The starting design is a 116-residue nanobody (VHH) directed against a bacterial toxin, and the model finds no settled way for it to sit on that target. All structures and outcomes described here are computed rather than measured, and each comparison rests on an assessment of the predicted interface.

Target sequence: MKPINWNSDKNVALKIERGVSFEEVLVAISQGALLDVVIHPNEEKYQNQRIFIVRIRGYAYLVPFVETDGEIFLKTVIPSRNATKRYISKGKNNE

Starting nanobody sequence: QLQLVESGGGLVQAGGSMRLSCAASGSVIYMMIGWHRQAPGKQRELVAAIILHLTKYDDSVKGRFTISRDNTKNTVYLQMNSLKVEDTAVYYCARERRGTGIWDYWGQGTQVTVSS

Structure prediction before any mutation:
Amino acid sequence: MKPINWNSDKNVALKIERGVSFEEVLVAISQGALLDVVIHPNEEKYQNQRIFIVRIRGYAYLVPFVETDGEIFLKTVIPSRNATKRYISKGKNNE
Amino acid sequence: QLQLVESGGGLVQAGGSMRLSCAASGSVIYMMIGWHRQAPGKQRELVAAIILHLTKYDDSVKGRFTISRDNTKNTVYLQMNSLKVEDTAVYYCARERRGTGIWDYWGQGTQVTVSS
Repeated sequence: MKPINWNSDKNVALKIERGVSFEEVLVAISQGALLDVVIHPNEEKYQNQRIFIVRIRGYAYLVPFVETDGEIFLKTVIPSRNATKRYISKGKNNE
Repeated sequence: QLQLVESGGGLVQAGGSMRLSCAASGSVIYMMIGWHRQAPGKQRELVAAIILHLTKYDDSVKGRFTISRDNTKNTVYLQMNSLKVEDTAVYYCARERRGTGIWDYWGQGTQVTVSS
């Protein structure tokens, strides 16, 4: 089982700047709110990065991560209007 | 298409242990996989679930049951210890359809019978 880790200073910054945390991401995933896993669209710059798409409080967040043999490392948490439209508003499912 | 096949059920005395297996036809690391059970005359209930390294349990089994996954075998396990007669049920493995709270891709079920 690979642990999920992150940079603690980044997590503090996310809480202050965006009102969101990596802990909230894990809680959401554990509650079934992982909506999709996609390959990072900029594959040249971000090789081997994927993105969790996660619902938190009715909004979709992009969570880029790197996976190695030893861990899953979360890079940041980005609110996404486009993902919210695609995965939450258009679907209308709890879905 | 995902397929899930349960095995490992049978008869066991109260206080005993048993391990159930849920073999998947492909990788399930990014899927919420849950063990459910249905006792006679009762509704099916979630017992334990796993996604990535994250787990959750029904209160009635906490401390006694452990869910785990072997990613090389695409298999999810339910280790059941300190079994009680009230754990008697058909146990099912299923995947949650992401973000819905709805379970799909059910296995066939495996009977667990706990005798006193």

Residues are numbered sequentially along each chain, without an antibody numbering scheme. Every substitution is in the binder, and each mutant is made from and compared with the running best, initially the starting design.

## Mutant 1: H53F and R98K

H53F puts phenylalanine in CDR2, and R98K exchanges one positive side chain for another in CDR3. Without a settled pose, neither original residue has assignable contacts. Predicted binding is reduced. The mutant also lacks a reliable placement, so contacts cannot explain the loss.

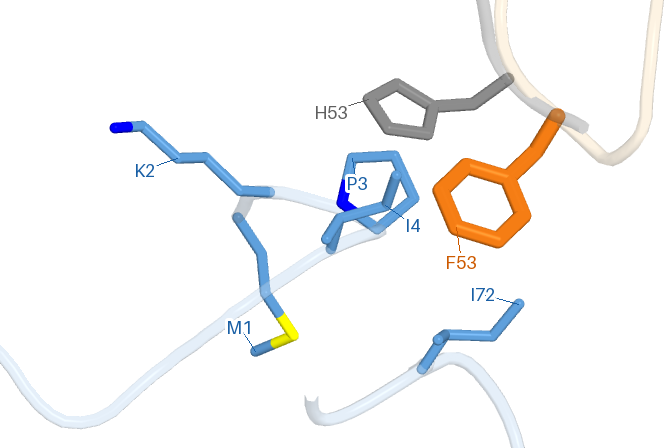
H53F near target M1, K2, P3, I4 and I72, with the old side chain in gray, the new one in orange and target residues in blue. Only one of the repeated predictions is pictured each time, with dashes for its possible hydrogen bonds; the text follows the consensus of the predictions, so the two can differ.

## Mutant 2: I29L and I51R

Two binder isoleucines with unknown partners change, through I29L in CDR1 and I51R in CDR2. The pair comes out behind in the prediction. The pose stays unresolved, and although the added charge is the greater chemical change, neither substitution can be singled out.

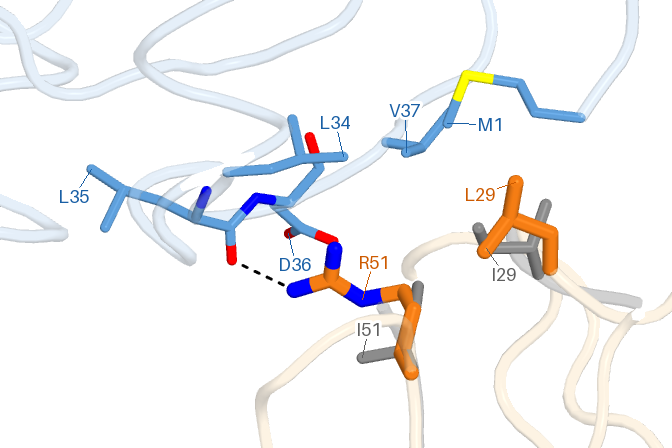
I51R and I29L with target M1 and L34 to V37, the old binder laid onto the new pose.

## Mutant 3: I50M and R98M

I50M in CDR2 and R98M in CDR3 place methionine at two positions that have no defined contacts. By the model, this mutant is less likely to bind. No dependable pose emerges to suggest why, and the starting design remains the running best.

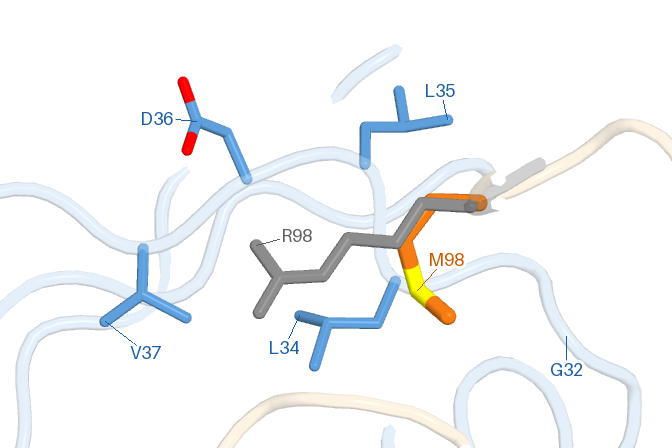
R98M beside target G32 and L34 to V37.

## Mutant 4: M32R and H53V

M32R adds a positive charge to CDR1, while H53V puts a smaller, aliphatic side chain in CDR2. Neither old residue has known partners. Predicted binding is improved, and both substitutions are carried forward.

The nanobody now adopts a defined pose. Its R32 hydrogen-bonds to the backbone of target S30 and lies against target Q31 and G32, at the end of a helix. Its V53 rests on target M1, K2 and I4. Arginine's long reach to a backbone acceptor and valine's compact fit at the N-terminus may both help, but their shares cannot be separated.

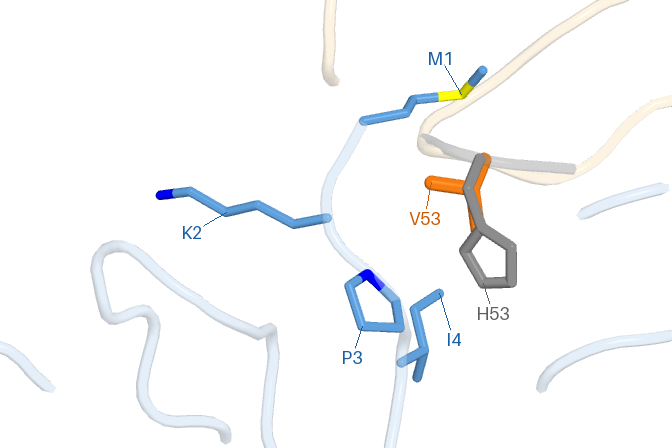
H53V beside target M1, K2, P3 and I4.

## Mutant 5: I51R and R98M

I51R replaces a CDR2 residue nestled against target I29 and L34. R98M replaces an arginine that leans on target L35 and forms a salt bridge with target D36. Together they are predicted to impair binding severely, and the defined pose disappears. Placing a charge against hydrophobic residues and removing an ion pair are both plausible causes.

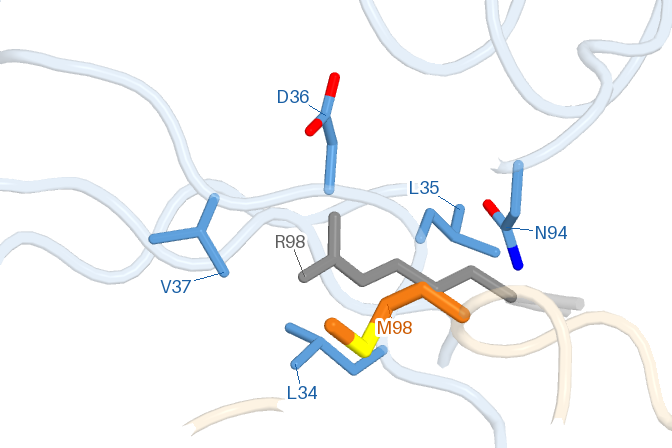
R98M with target L34 to V37 and N94, the mutant laid onto the earlier design's pose.

## Mutant 6: R97T

R97T shortens a CDR3 side chain that only grazes target N93. Predicted binding is essentially unchanged, and the running best keeps arginine. Threonine makes no lasting contact with the target, which suggests that the original touch contributes little.

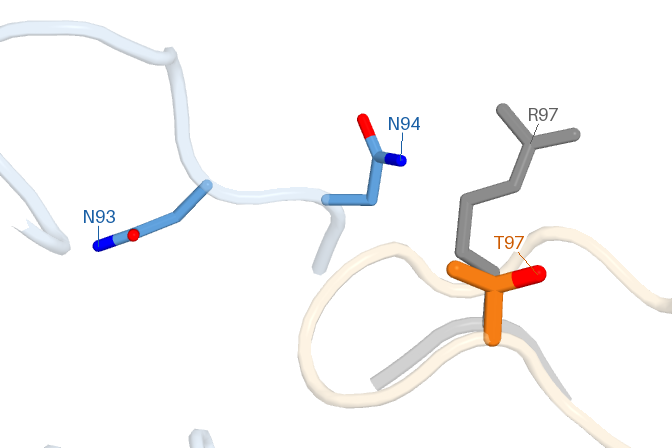
R97T near target N93 and N94.

## Mutant 7: R95A

R95A trims a CDR3 arginine in marginal contact with target E95 down to a methyl group. The substitution is predicted to be harmful. Alanine has no stable target partner, and the interface shifts elsewhere. Binder G99 gains a backbone hydrogen bond with target L34, but binder Y30, R32 and R98 lose their packing against target F65, G32 and L35, respectively. R95 may therefore matter mainly by holding the binding loops in position.

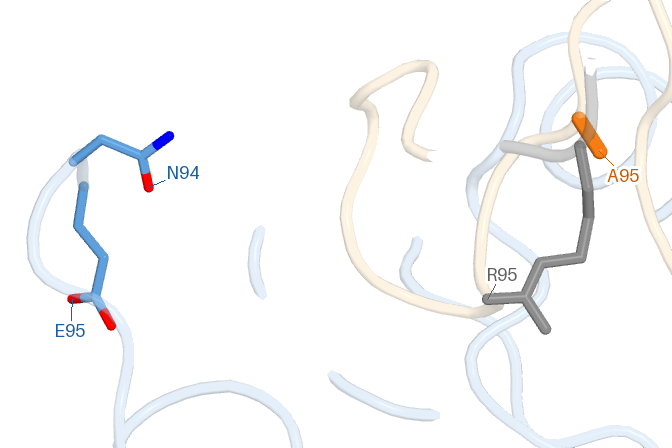
R95A near target N94 and E95.

## Mutant 8: R95H

R95H exchanges the same arginine, with its faint contact to target E95, for an imidazole ring. Predicted binding is greatly reduced, and the nanobody can no longer be placed reliably. So slight a contact does not account for this. Histidine, like alanine, may fail to support the loops, and its ring may disturb them further.

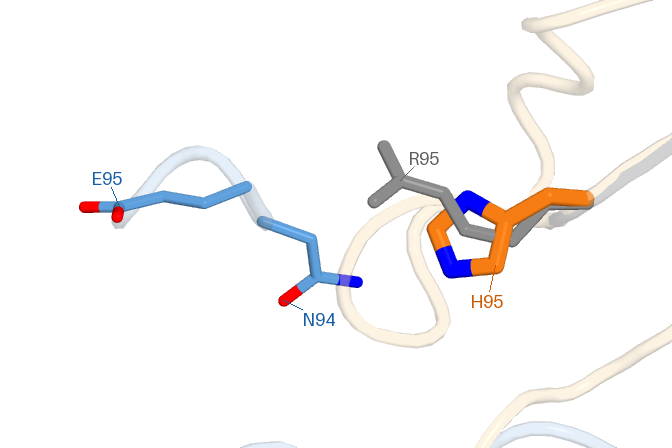
R95H with target N94 and E95, the mutant superimposed on the earlier design's pose.

## Mutant 9: R97F

R97F installs an aromatic ring where arginine brushes target N93. The mutant comes out far behind in the prediction and has no settled pose. Since threonine is tolerated here, loss of charge is an unlikely cause. The rigid, hydrophobic ring may instead alter the shape of CDR3.

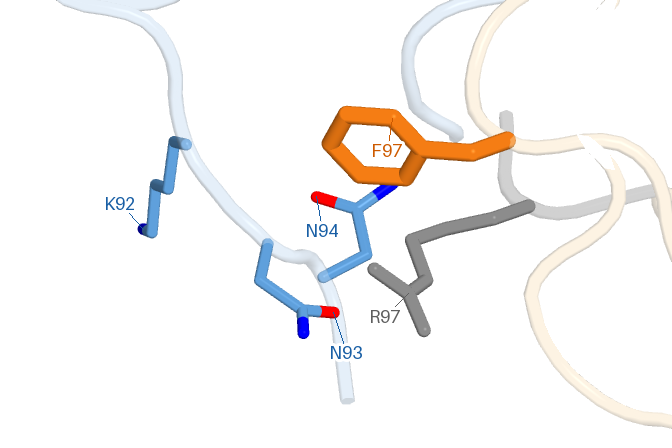
R97F near target K92, N93 and N94.

## Mutant 10: R98I and G99Q

R98I removes the arginine that engages target L35 and D36. G99Q adds a side chain to the next CDR3 residue, whose backbone hydrogen-bonds to the backbone of target G32 and to target R55. The model makes this mutant much less likely to bind, with no clear docking arrangement. Either the missing salt bridge or crowding at the glycine position could be responsible.

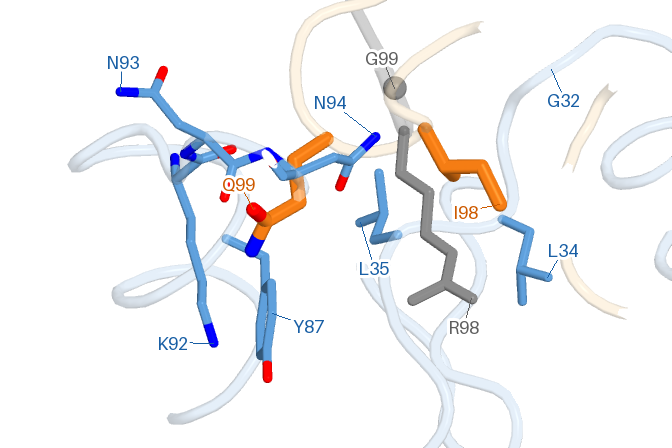
R98I and G99Q with target residues including G32, L34, L35 and Y87, the mutant laid onto the earlier design's pose.

## Mutant 11: V53Y and G99E

V53Y enlarges the residue lying on target M1, K2 and I4, and G99E puts an acidic side chain where glycine bonds to target G32 and R55. The combination is predicted to be very harmful, and the pose becomes indeterminate. Both substitutions add bulk where the chains approach closely, so either may obstruct the fit.

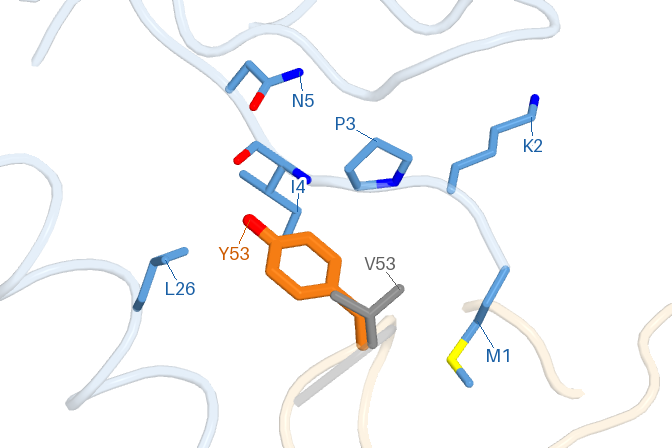
V53Y with target M1 to N5 and L26, the mutant overlaid on the earlier design's pose.

## Mutant 12: G99Q

G99Q alone changes the glycine whose main chain bonds to target G32 and R55. Predicted binding is sharply reduced, and no reliable pose remains even with binder R98 intact. Glycine probably permits a close approach or a backbone conformation that residues with side chains cannot easily match.

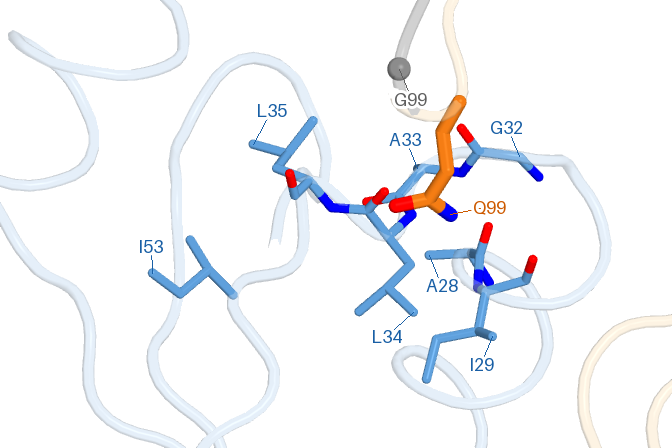
G99Q with target residues including I29, G32, A33 and L34, the mutant laid onto the earlier design's pose.

## Mutant 13: R98I

R98I alone puts a branched hydrophobic residue in place of the arginine that contacts target L35 and pairs with target D36. It is predicted to impair binding strongly, leaving the placement uncertain. Isoleucine cannot form a salt bridge, so the charge pair appears important. Lysine keeps the charge, but its appearance alongside H53F in an unplaced design does not show whether it could serve.

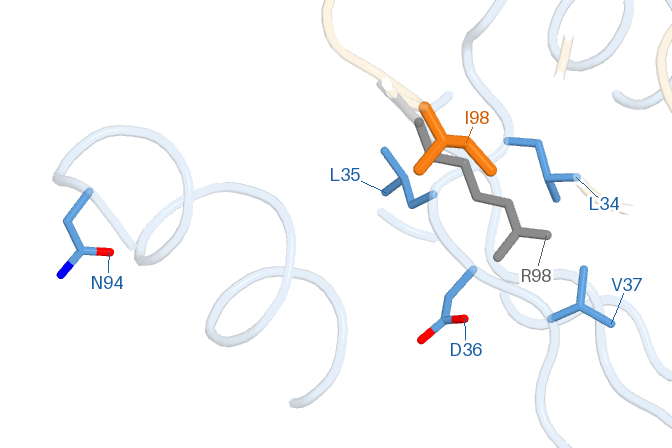
R98I beside target L34 to V37 and N94.

## Mutant 14: Y30Q

Y30Q replaces a CDR1 tyrosine that lies across target V37, F52 and F65 and hydrogen-bonds to target E67. This mutant falls far behind in the prediction and loses its defined pose. Glutamine can still form hydrogen bonds, but it probably cannot cover these hydrophobic strand residues as an aromatic ring does.

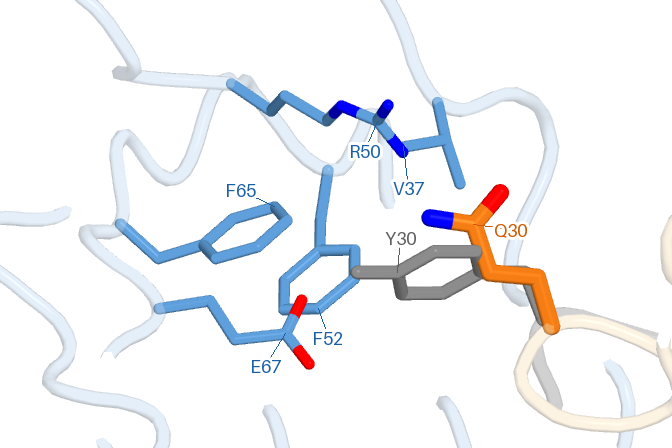
Y30Q with target V37, R50, F52, F65 and E67, the mutant superimposed on the earlier design's pose.

## Mutant 15: V53S

V53S substitutes a smaller, polar residue for the valine resting on target M1, K2 and I4. Predicted binding is greatly improved, and the mutant becomes the running best. Serine stays against target M1 and adds a hydrogen bond to the backbone of target K2, while binder I50 now also meets M1. The target's N-terminal loop seems to suit a small side chain that can bond to its exposed main chain and let neighbouring residues approach.

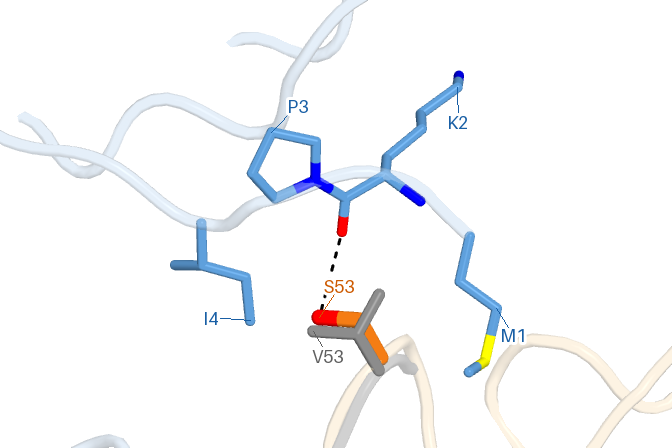
V53S beside target M1, K2, P3 and I4.

## Mutant 16: I29H

I29H changes a CDR1 isoleucine that has no persistent target contact. By the model, the mutant is more likely to bind, and histidine is retained. Binder H29 hydrogen-bonds to and lies against target E67, and binder L52 gains contact with target I72. The gain plausibly comes from giving an unused position a polar group that complements the nearby carboxylate.

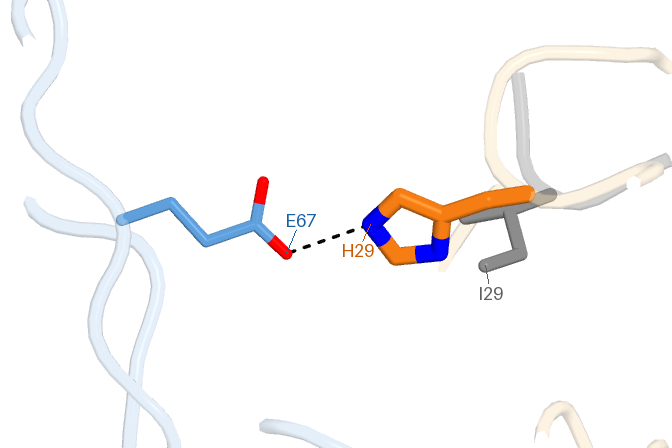
I29H beside target E67.

## Mutant 17: K56T

K56T shortens a CDR2 lysine that only skims target S30 and Q31. The substitution is predicted to be helpful and joins the running best. Threonine sits against target S30, where a compact side chain probably fits the helix surface better than a long, flexible one.

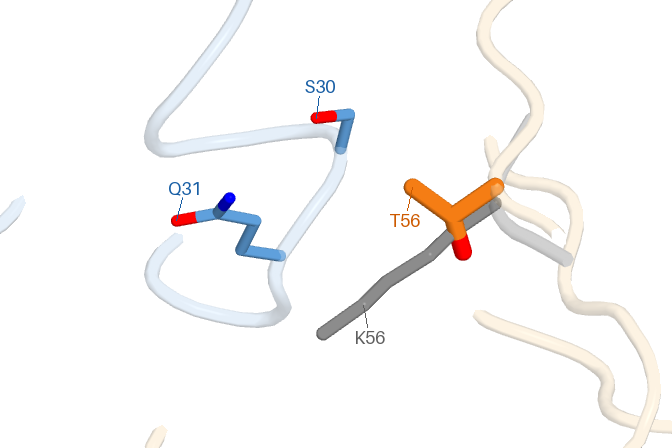
K56T beside target S30 and Q31.

## Mutant 18: H29R and R32S

H29R replaces the histidine bonded to target E67. R32S shortens the arginine that bonds to the backbone of target S30 and covers target Q31 and G32. Predicted binding is much reduced, and the model no longer settles on a pose. Serine is probably too short to reach the helix end, and arginine may fit poorly at binder position 29, but the effects are not isolated.

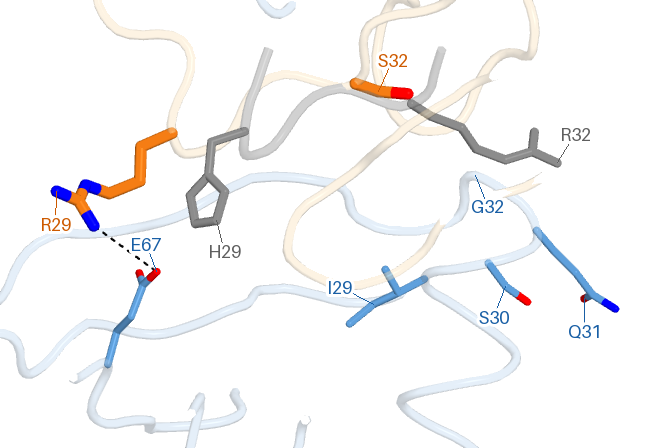
R32S and H29R with target I29 to G32 and E67.

## Mutant 19: I51F and G99T

I51F enlarges the side chain set against target I29 and L34, while G99T adds a branched side chain to the residue bonded to target G32 and R55. The pair is predicted to be highly harmful, with no dependable pose. This agrees with the apparent need for glycine at binder position 99, although phenylalanine may also overfill its site.

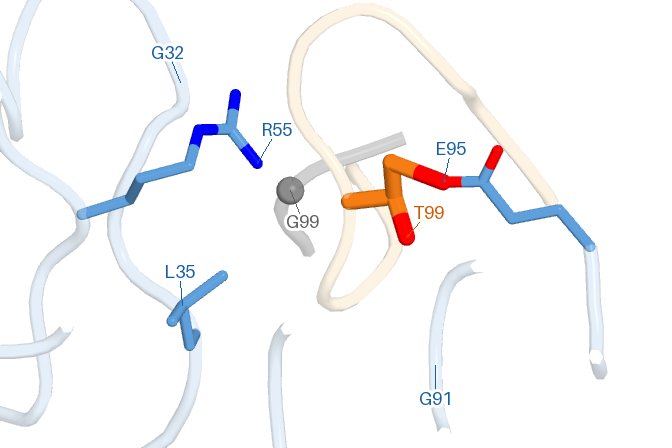
G99T with target G32, L35, R55, G91 and E95.

## The final design and what the target favors

The best design overall is mutant 17, which carries I29H, M32R, H53S and K56T relative to the start. It comes out far ahead of the starting design in the prediction and has a well-defined modelled interface.

Final nanobody sequence: QLQLVESGGGLVQAGGSMRLSCAASGSVHYMRIGWHRQAPGKQRELVAAIILSLTTYDDSVKGRFTISRDNTKNTVYLQMNSLKVEDTAVYYCARERRGTGIWDYWGQGTQVTVSS

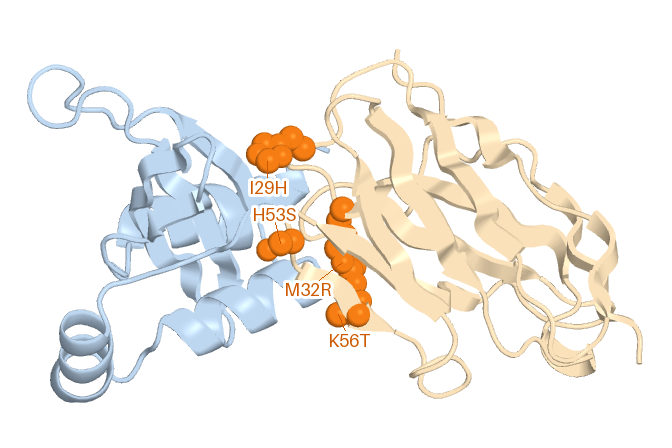
The whole final complex, with the target in pale blue, the binder in pale orange and side chains that differ from the start as orange spheres.

In CDR1, the predictions favor an aromatic residue with a polar tip at position 30. Binder Y30 covers target V37, F52 and F65 and, in the final design, hydrogen-bonds to target R50 and E67. Histidine at binder position 29 gives E67 a further partner, while a long donor at position 32, here arginine, reaches the backbone of target S30.

In CDR2, they favor aliphatic packing interspersed with small polar residues. Binder I50 meets target M1, and binder I51 meets target I29 and L34. Binder L52 contacts target I4, F52 and I72, and binder L54 contacts target I4, L26, I29 and S30, although neither leucine is varied here. Serine suits binder position 53, beside the backbone of target K2, and threonine suits position 56, against the helix.

In CDR3, they favor arginine at position 98, paired with target D36, and glycine at 99 for backbone bonds to target G32 and R55. Binder R95 is also preferred despite its minimal direct contact.

The clearest changes to avoid in the binder, according to the predictions, are losing the ring at 30, replacing arginine at 95, placing phenylalanine at 97, removing the charge at 98 and adding a side chain at 99. Charge or extra bulk at 51 and large rings at 53 also look unfavorable, though that evidence comes only from paired substitutions.